A nanobody against a bacterial MIP18 family-like domain

A phenylalanine, one of two set a helical turn apart, was the most distinctive residue of the site studied here. It belonged to the target, a bacterial MIP18 family-like domain-containing protein, and the binder was a nanobody of 121 residues. All structures and outcomes described below were computed, and none was measured at the bench.

Target sequence: MDLKDKVIERLKTVIDAETGMDVISMRLIKDLMITNESKVSFKFRPSSSVCPLVFPLAFKIQKAVKEIEEVKELKMVVTDHQMSEELNNLLRAD

Starting binder sequence: QVQLVESGGGLVQAGGSLRLSCAASGFTYKYRIVYWYRQAPGKEREWVAAILITSGSTRYADSVKGRFTISRDNAKNTVYLQMNSLKPEDTAVYYCNVLAFDRDGPPLAYWGQGTQVTVSA

A model of the two together, with the target as the first chain:
């Protein structure tokens, strides 16, 4: 019912291919906030600072949250990765 | 059909240079990242350098900064790793890894067979 709970439940379906665990259980989603019942923001902190699979995982996270009907805006910021700036640029260019 | 051809490895004296090539074509996905990894005997594979093909942005492992340069020639679908000031500890099998992805499909990873780089003292 609560948008925050919907986001968490949807993100539990997003699986990190390297570990087989969902991104919530791995604690990769930080500082999740809902504003105006429709704006979602959070940080994505990958488990590895160098793993190339962070790119497709970030896209899966973004897609999963954007598919929630109530979400009008998503601000997702990747942190603590060697290529986080490049990945953040790609995520914004959608 | 995706095609990936690595070349350029060999034996070189310390302080020398080599240029590795990764020719990779046939991708239909919008985004591609090309990585170079290396693996020395008895060690885990380690990342060396990366280039995001769309923008040309590059990153390097600390151990190779200032000595190695990754670059692209989009007309030839080829990525290069220029290795200068080579040291014996750079001895390894070097692998090209291409990660192709977009927003909707599963990512596709392609690995070369590896090319041996040997740096003699």
């Amino acid at each position: 019912m609560d948008l925050k709970d919907k986001v968490i439940e949807r993100l539990k379906t997003v699986i990190d291919a390297e570990t087989g665990m969902d991104v919530i259980s791995m604690r990769l989603i930080k500082d999740l906030m809902i504003t105006n019942e429709s704006k979602v923001s959070f940080k994505f902190r990958p488990s590895s600072s160098v793993c190339p699979l962070v790119f497709p995982l970030a896209f899966k996270i973004q897609k999963a949250v954007k598919e929630i009907e109530e979400v009008k805006e998503l601000k997702m910021v990747v942190t603590d990765h060697q290529m986080s700036e490049e990945l953040n640029n790609l995520l914004r260019a959608d | 059909q995706v095609q990936l051809v690595e070349s350029g490895g060999g034996l070189v004296q310390a302080g020398g240079s080599l240029r590795l090539s990764c020719a990779a074509s046939g991708f239909t996905y919008k985004y591609r990242i090309v990585y170079w990894y290396r693996q020395a005997p008895g060690k885990e594979r380690e990342w060396v350098a990366a280039i995001l093909i769309t923008s040309g942005s590059t990153r390097y492992a600390d151990s190779v900064k200032g000595r190695f340069t990754i670059s692209r020639d989009n007309a030839k679908n080829t990525v290069y790793l220029q290795m200068n000031s080579l040291k014996p500890e750079d001895t390894a099998v070097y692998y090209c890894n291409v990660l192709a992805f977009d927003r909707d499909g599963p990512p596709l990873a392609y690995w070369g067979q590896g090319t041996q780089v040997t740096v003699s003292a």

Residues were numbered sequentially along each chain, without an antibody numbering scheme. The starting binder, which could not be placed on the target with confidence, served as the best design so far until a variant surpassed it.

The first variant, with arginine in place of the binder's Tyr35 in CDR1, was predicted to come out behind the starting design. An aromatic ring gave way to a flexible, charged side chain, but neither binder had a reliable pose from which to read a cause.

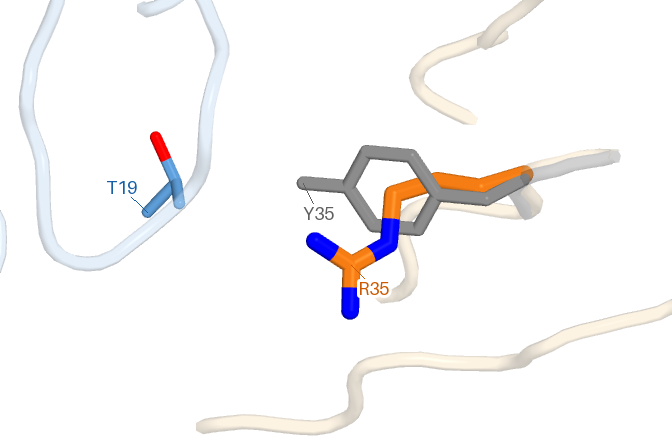
Arginine in place of Tyr35 near target Thr19, with the old binder laid onto the new pose; in close-ups the old side chain is gray, the new one orange and target residues blue. Only one of the repeated predictions is pictured each time, with dashes for its possible hydrogen bonds; the discussion ignores those that don't recur across predictions.

With glutamine in place of Ser55 in CDR2, the modelled association seemed to hold. The longer polar side chain left the binder's position just as uncertain, and the substitution was not kept.

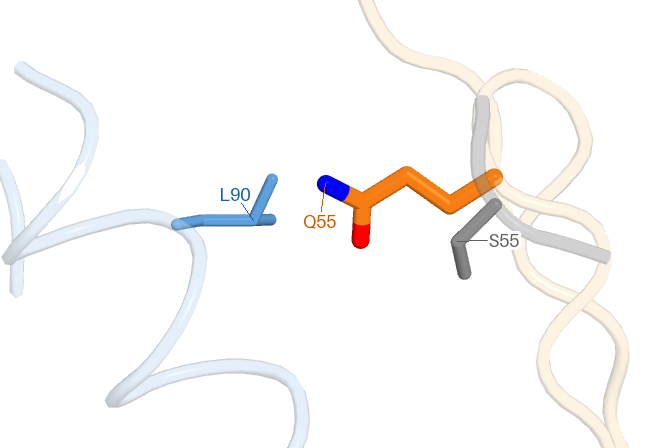
Glutamine in place of Ser55, with target Leu90.

The expected effect on affinity of aspartate in place of Ser57, also in CDR2, was detrimental. It introduced a negative charge, but without a dependable pose no particular contact could be blamed.

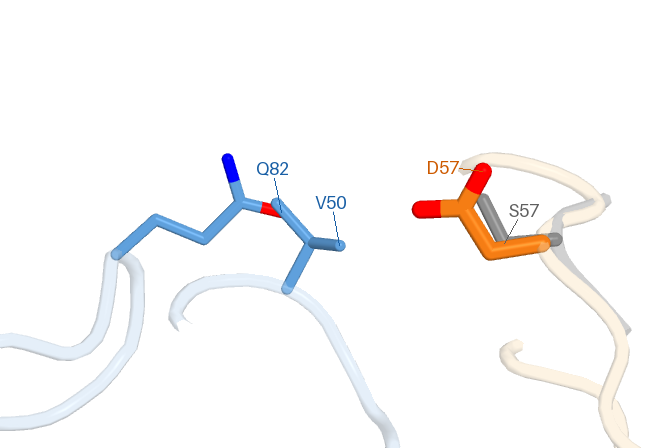
Aspartate in place of Ser57, with target Val50 and Gln82, the old binder laid onto the new pose.

The binder was next altered by valine in place of Gly105 in CDR3, and its predicted grip tightened. The complex now had a credible pose, although the valine itself made no lasting contact with the target. Valine allows fewer backbone conformations than glycine and may have steadied the loop. This variant became the best design so far.

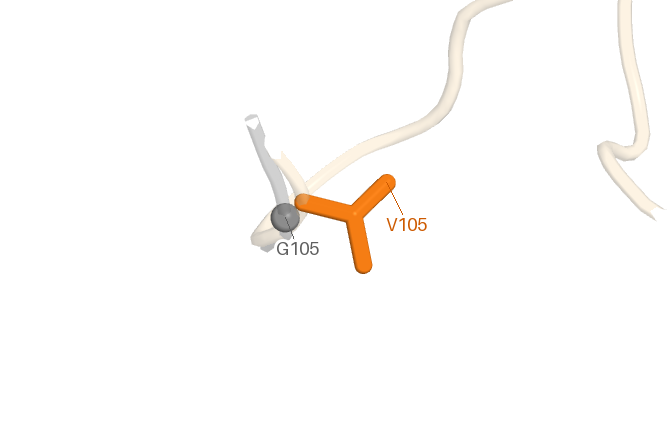
Valine in place of Gly105, with no target residue near enough to draw.

The computed effect of methionine in place of Tyr35, alanine in place of Phe101 and lysine in place of Asp102 was strongly detrimental. Tyr35 had rested on the target's Pro52, while in CDR3 Phe101 had lain against target Phe55, Phe59 and Leu90, and Asp102 had only grazed Phe59. The variant could no longer be placed reliably. Removing two rings from a hydrophobic surface was a plausible cause, though the three substitutions could not be judged separately.

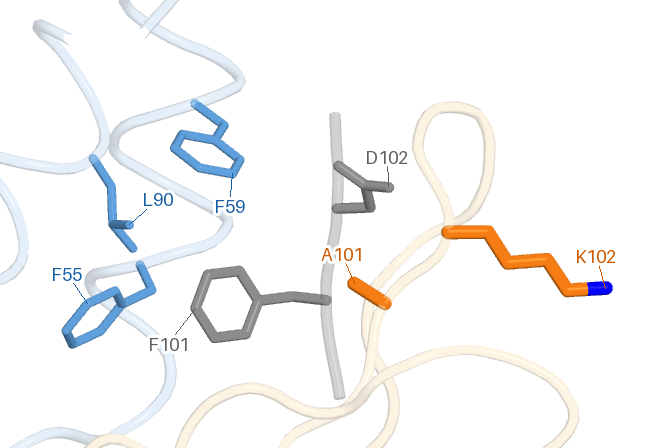
Alanine in place of Phe101 and lysine in place of Asp102, with target Phe55, Phe59 and Leu90, the variant laid onto the earlier pose.

Isoleucine in place of Ser57, phenylalanine in place of Arg103 and tryptophan in place of Asp104 were together expected to weaken the complex. Ser57 had touched the target's Glu86. Arg103 had packed against target Phe59 and Asp94 and made hydrogen bonds to Gln62 and the Leu90 backbone, while Asp104 had formed a salt bridge with target Lys63. The variant bound in a different pose, with Ile57 on the target's Pro56 and Phe59, Phe103 on Cys51 and Pro52, and Trp104 on Val50. These nonpolar contacts apparently did not make up for the polar network they displaced.

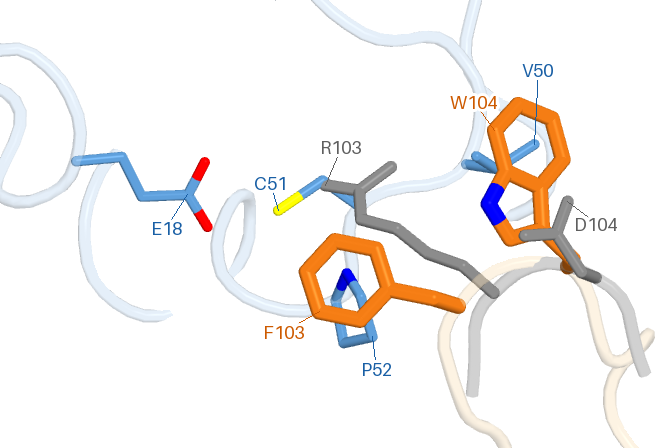
Phenylalanine in place of Arg103 and tryptophan in place of Asp104, with target Glu18, Val50, Cys51 and Pro52, the old binder laid onto the new pose.

A variant with isoleucine in place of Asn97, at the base of CDR3, came out level with the best design so far in the prediction. Asparagine had just brushed the target's Pro52, and isoleucine made no steady contact. That marginal touch seemed to matter little, and Asn97 stayed.

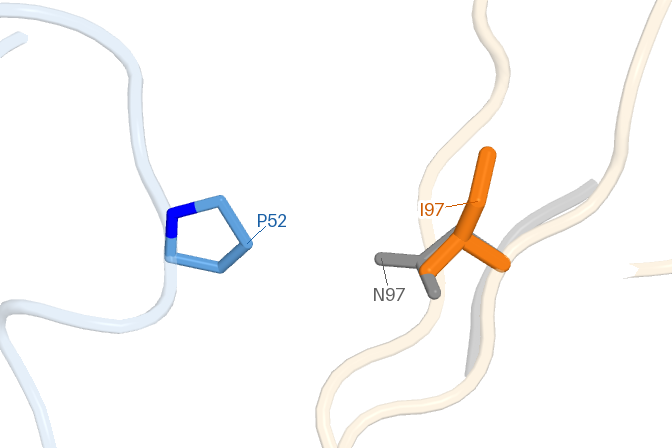
Isoleucine in place of Asn97, with target Pro52.

With lysine in place of Tyr31, tyrosine in place of Asp102 and glutamate in place of Asp104, the predicted association seemed to deteriorate. Tyr31, in CDR1, had packed against the target's Phe59 and Leu90, Asp102 had been at the fringe of Phe59, and Asp104 had paired with Lys63. No reliable pose remained. Lysine would be a poor partner for those hydrophobic residues, but either of the other substitutions could have contributed.

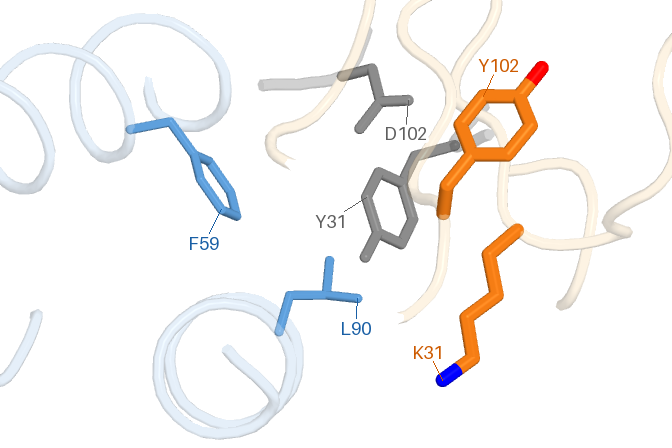
Lysine in place of Tyr31 and tyrosine in place of Asp102, with target Phe59 and Leu90.

For tyrosine in place of Ser57, the expected effect on affinity was unfavorable. Serine had sat against the target's Glu86, and with the ring there the pose became uncertain. Aspartate, and isoleucine in combination, had also fared worse than serine, suggesting that the position suited a small, uncharged polar residue.

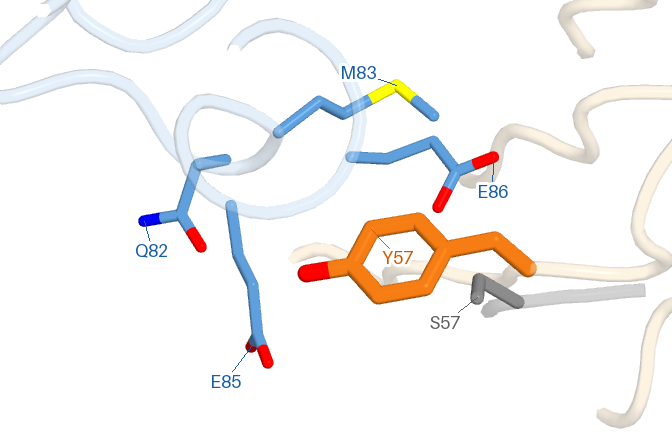
Tyrosine in place of Ser57, with target Gln82, Met83, Glu85 and Glu86.

The binder was then altered by glycine in place of Tyr31, which greatly loosened its modelled grip. The side chain that had covered the target's Phe59 and Leu90 was gone, and so was any dependable pose. Made alone, this substitution pointed to the tyrosine as an anchor, though added flexibility in the loop may also have played a part.

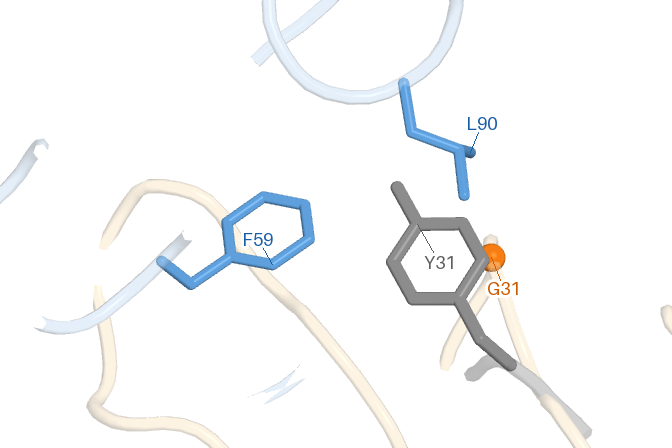
Glycine in place of Tyr31, with target Phe59 and Leu90.

The predicted effect of serine in place of Thr54, glutamine in place of Ser55 and phenylalanine in place of Leu99 was strongly favorable. Neither of the old CDR2 residues had made steady contact. Ser54 now grazed the target's Leu90, while Gln55 packed on Glu86 and made hydrogen bonds to its backbone and to Asn89. In CDR3, Leu99 had reached only target Leu53, whereas Phe99 also met Pro52 and Pro56. Glutamine had made no difference earlier, perhaps because that binder lacked a settled pose. The gain could not be apportioned from this variant, and all three substitutions passed into the new best design so far.

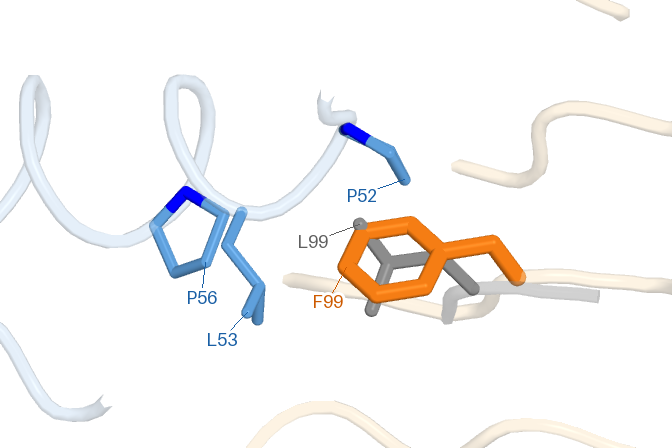
Phenylalanine in place of Leu99, with target Pro52, Leu53 and Pro56.

Glycine in place of Gln55 was expected to weaken the complex. It kept none of the glutamine's contacts with the target's Glu86 and Asn89, which suggested that a polar side chain long enough to reach that helix was useful in this pose. Gln55 was retained.

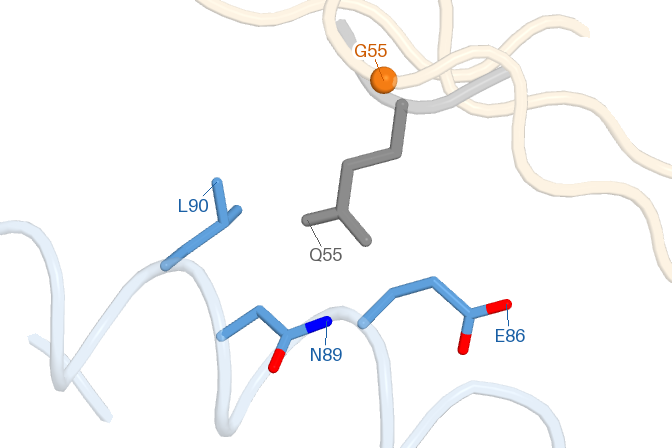
Glycine in place of Gln55, with target Glu86, Asn89 and Leu90.

A variant with isoleucine in place of Val34 in CDR1 was predicted to come out ahead, and it became the best design so far. Neither residue touched the target steadily, and the binder's Arg59 even lost its packing against target Gln82. The contacts did not explain the gain, although better filling of the nanobody's own core was a possibility.

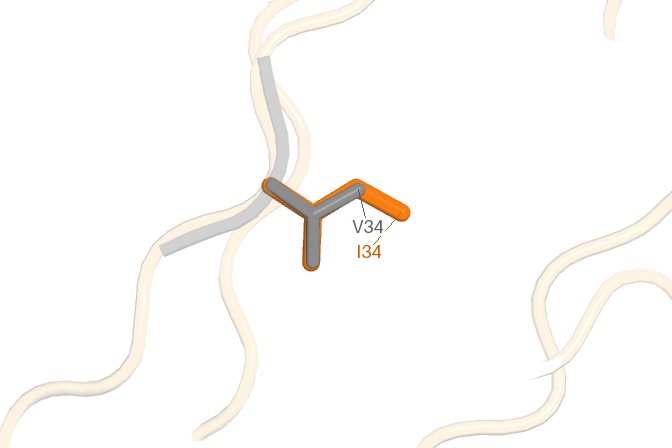
Isoleucine in place of Val34, with no target residue within drawing distance.

With methionine in place of Tyr31, the modelled association seemed to deteriorate sharply. The tyrosine's packing on target Phe59 and Leu90 gave way to an uncertain pose, as it had with glycine and with the lysine-containing variant. Hydrophobicity alone was apparently insufficient, and the flat, rigid ring probably mattered.

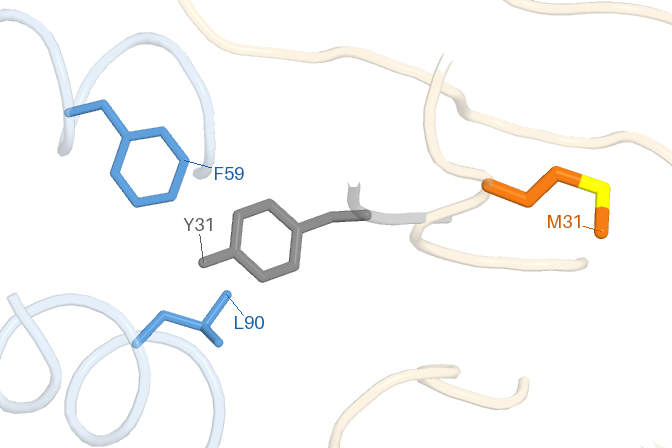
Methionine in place of Tyr31, with target Phe59 and Leu90, the variant laid onto the earlier pose.

The expected effect on affinity of threonine in place of Pro107 in CDR3 was severely detrimental. Both residues packed on the target's Pro56, but contacts shifted elsewhere. The binder's Tyr35 and Trp47 picked up target Val50, while Phe99 left Pro56 and the hydrogen bonds from Gln55 to Asn89 and from Ser57 to Glu86 disappeared. Proline had probably held CDR3 in a shape that seated the rest of the interface.

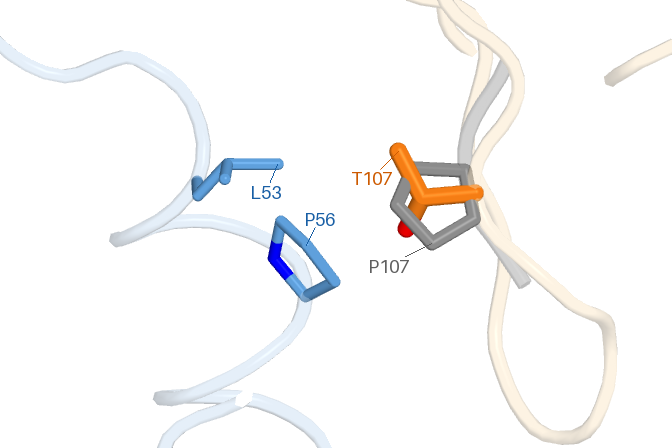
Threonine in place of Pro107, with target Leu53 and Pro56.

The binder was altered by restoring leucine in place of Phe99, and its predicted grip became far looser. Leucine touched the target's Pro52 and Leu53 but fell short of Pro56. The binder's Ile33 also lost target Met83, and Gln55 lost its hold on Glu86. New contacts, from Trp47 to target Val50 and a salt bridge from Arg59 to target Glu85, did not compensate. This reversal isolated Phe99 as an important contributor, probably because its ring spanned both prolines.

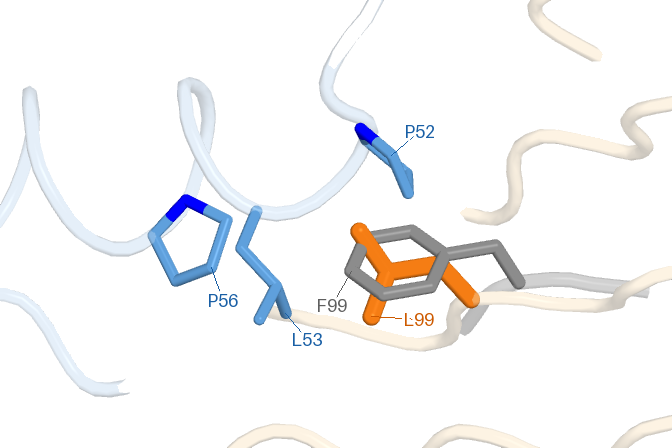
Leucine in place of Phe99, with target Pro52, Leu53 and Pro56.

The computed effect of isoleucine in place of Ser54 was neutral, and the serine was kept. Each made only glancing contact with the target's Leu90. The hydrogen bond from Gln55 to target Asn89 vanished at no evident cost, suggesting that the glutamine's contacts with Glu86 counted for more.

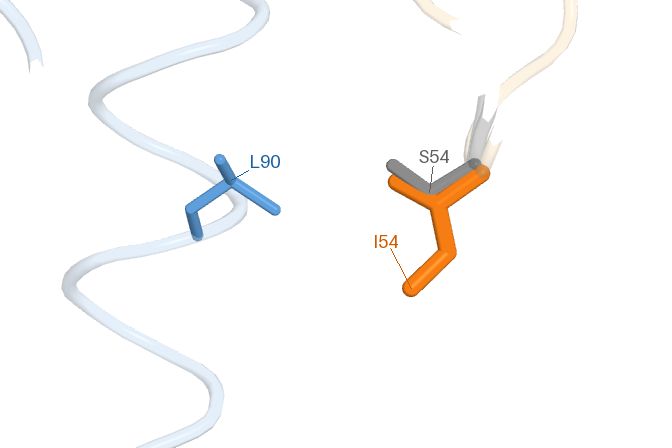
Isoleucine in place of Ser54, with target Leu90.

Tyrosine in place of Arg103 was expected to weaken the complex greatly. It preserved the packing on the target's Phe59 and the hydrogen bond to Gln62, but touched Lys63 instead of Asp94. Elsewhere, the binder's Phe101 gained target Pro56 and Arg59 formed a salt bridge with Glu85, while Gln55 and Ser57 lost their hydrogen bonds to Asn89 and Glu86. As the phenylalanine-containing variant had also hinted, a ring seemed a poor substitute for a long, positive side chain beside the acidic Asp94.

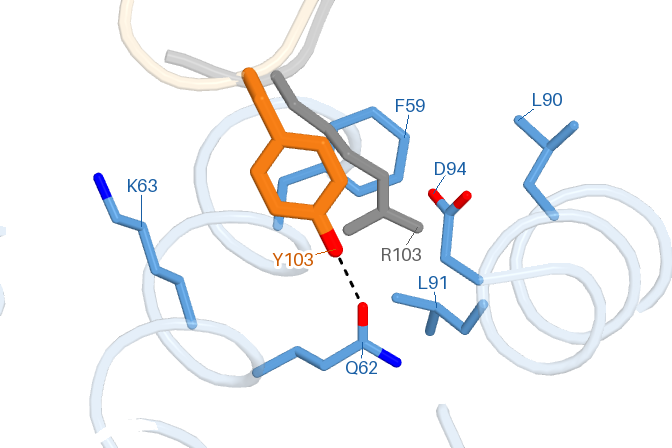
Tyrosine in place of Arg103, with target Phe59, Gln62, Lys63, Leu90, Leu91 and Asp94.

The best design overall carried Ile34, Ser54, Gln55, Phe99 and Val105. It was predicted to bind far better than the starting nanobody, and its interface was modelled with confidence.

Final binder sequence: QVQLVESGGGLVQAGGSLRLSCAASGFTYKYRIIYWYRQAPGKEREWVAAILISQGSTRYADSVKGRFTISRDNAKNTVYLQMNSLKPEDTAVYYCNVFAFDRDVPPLAYWGQGTQVTVSA

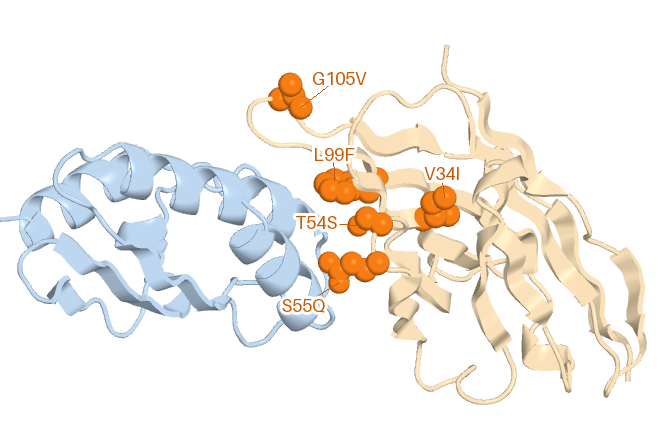
The whole final complex, with the target pale blue, the binder pale orange and the side chains that differ from the start as orange spheres.

The predictions favored aromatic rings over the target's hydrophobic helical surface. Binder Tyr31 and Phe101 shared target Phe59 and Leu90, with Phe101 also reaching Phe55, and binder Phe99 covered Pro52, Leu53 and Pro56. Around them, binder Tyr35 rested on target Pro52, Ile33 on Phe55 and Met83, and Pro107 on Pro56. The evidence was clearest for Tyr31, Phe99 and Pro107, since Phe101 was changed only in combination.

At the rim, the predictions favored matched polar partners. On one side, the binder's Arg103 met target Gln62 and Asp94, and Asp104 paired with Lys63. On the other, target Glu86 was held by the binder's long Gln55, its small Ser57 and a salt bridge from Arg59, a residue that was never varied. Valine at binder position 105 and isoleucine at 34 helped without steady contact, while positions 54 and 97 tolerated isoleucine. The changes to avoid were replacing the central rings with smaller or more flexible side chains, removing Pro107, placing bulk or negative charge at 57, and trading Arg103 for an aromatic residue.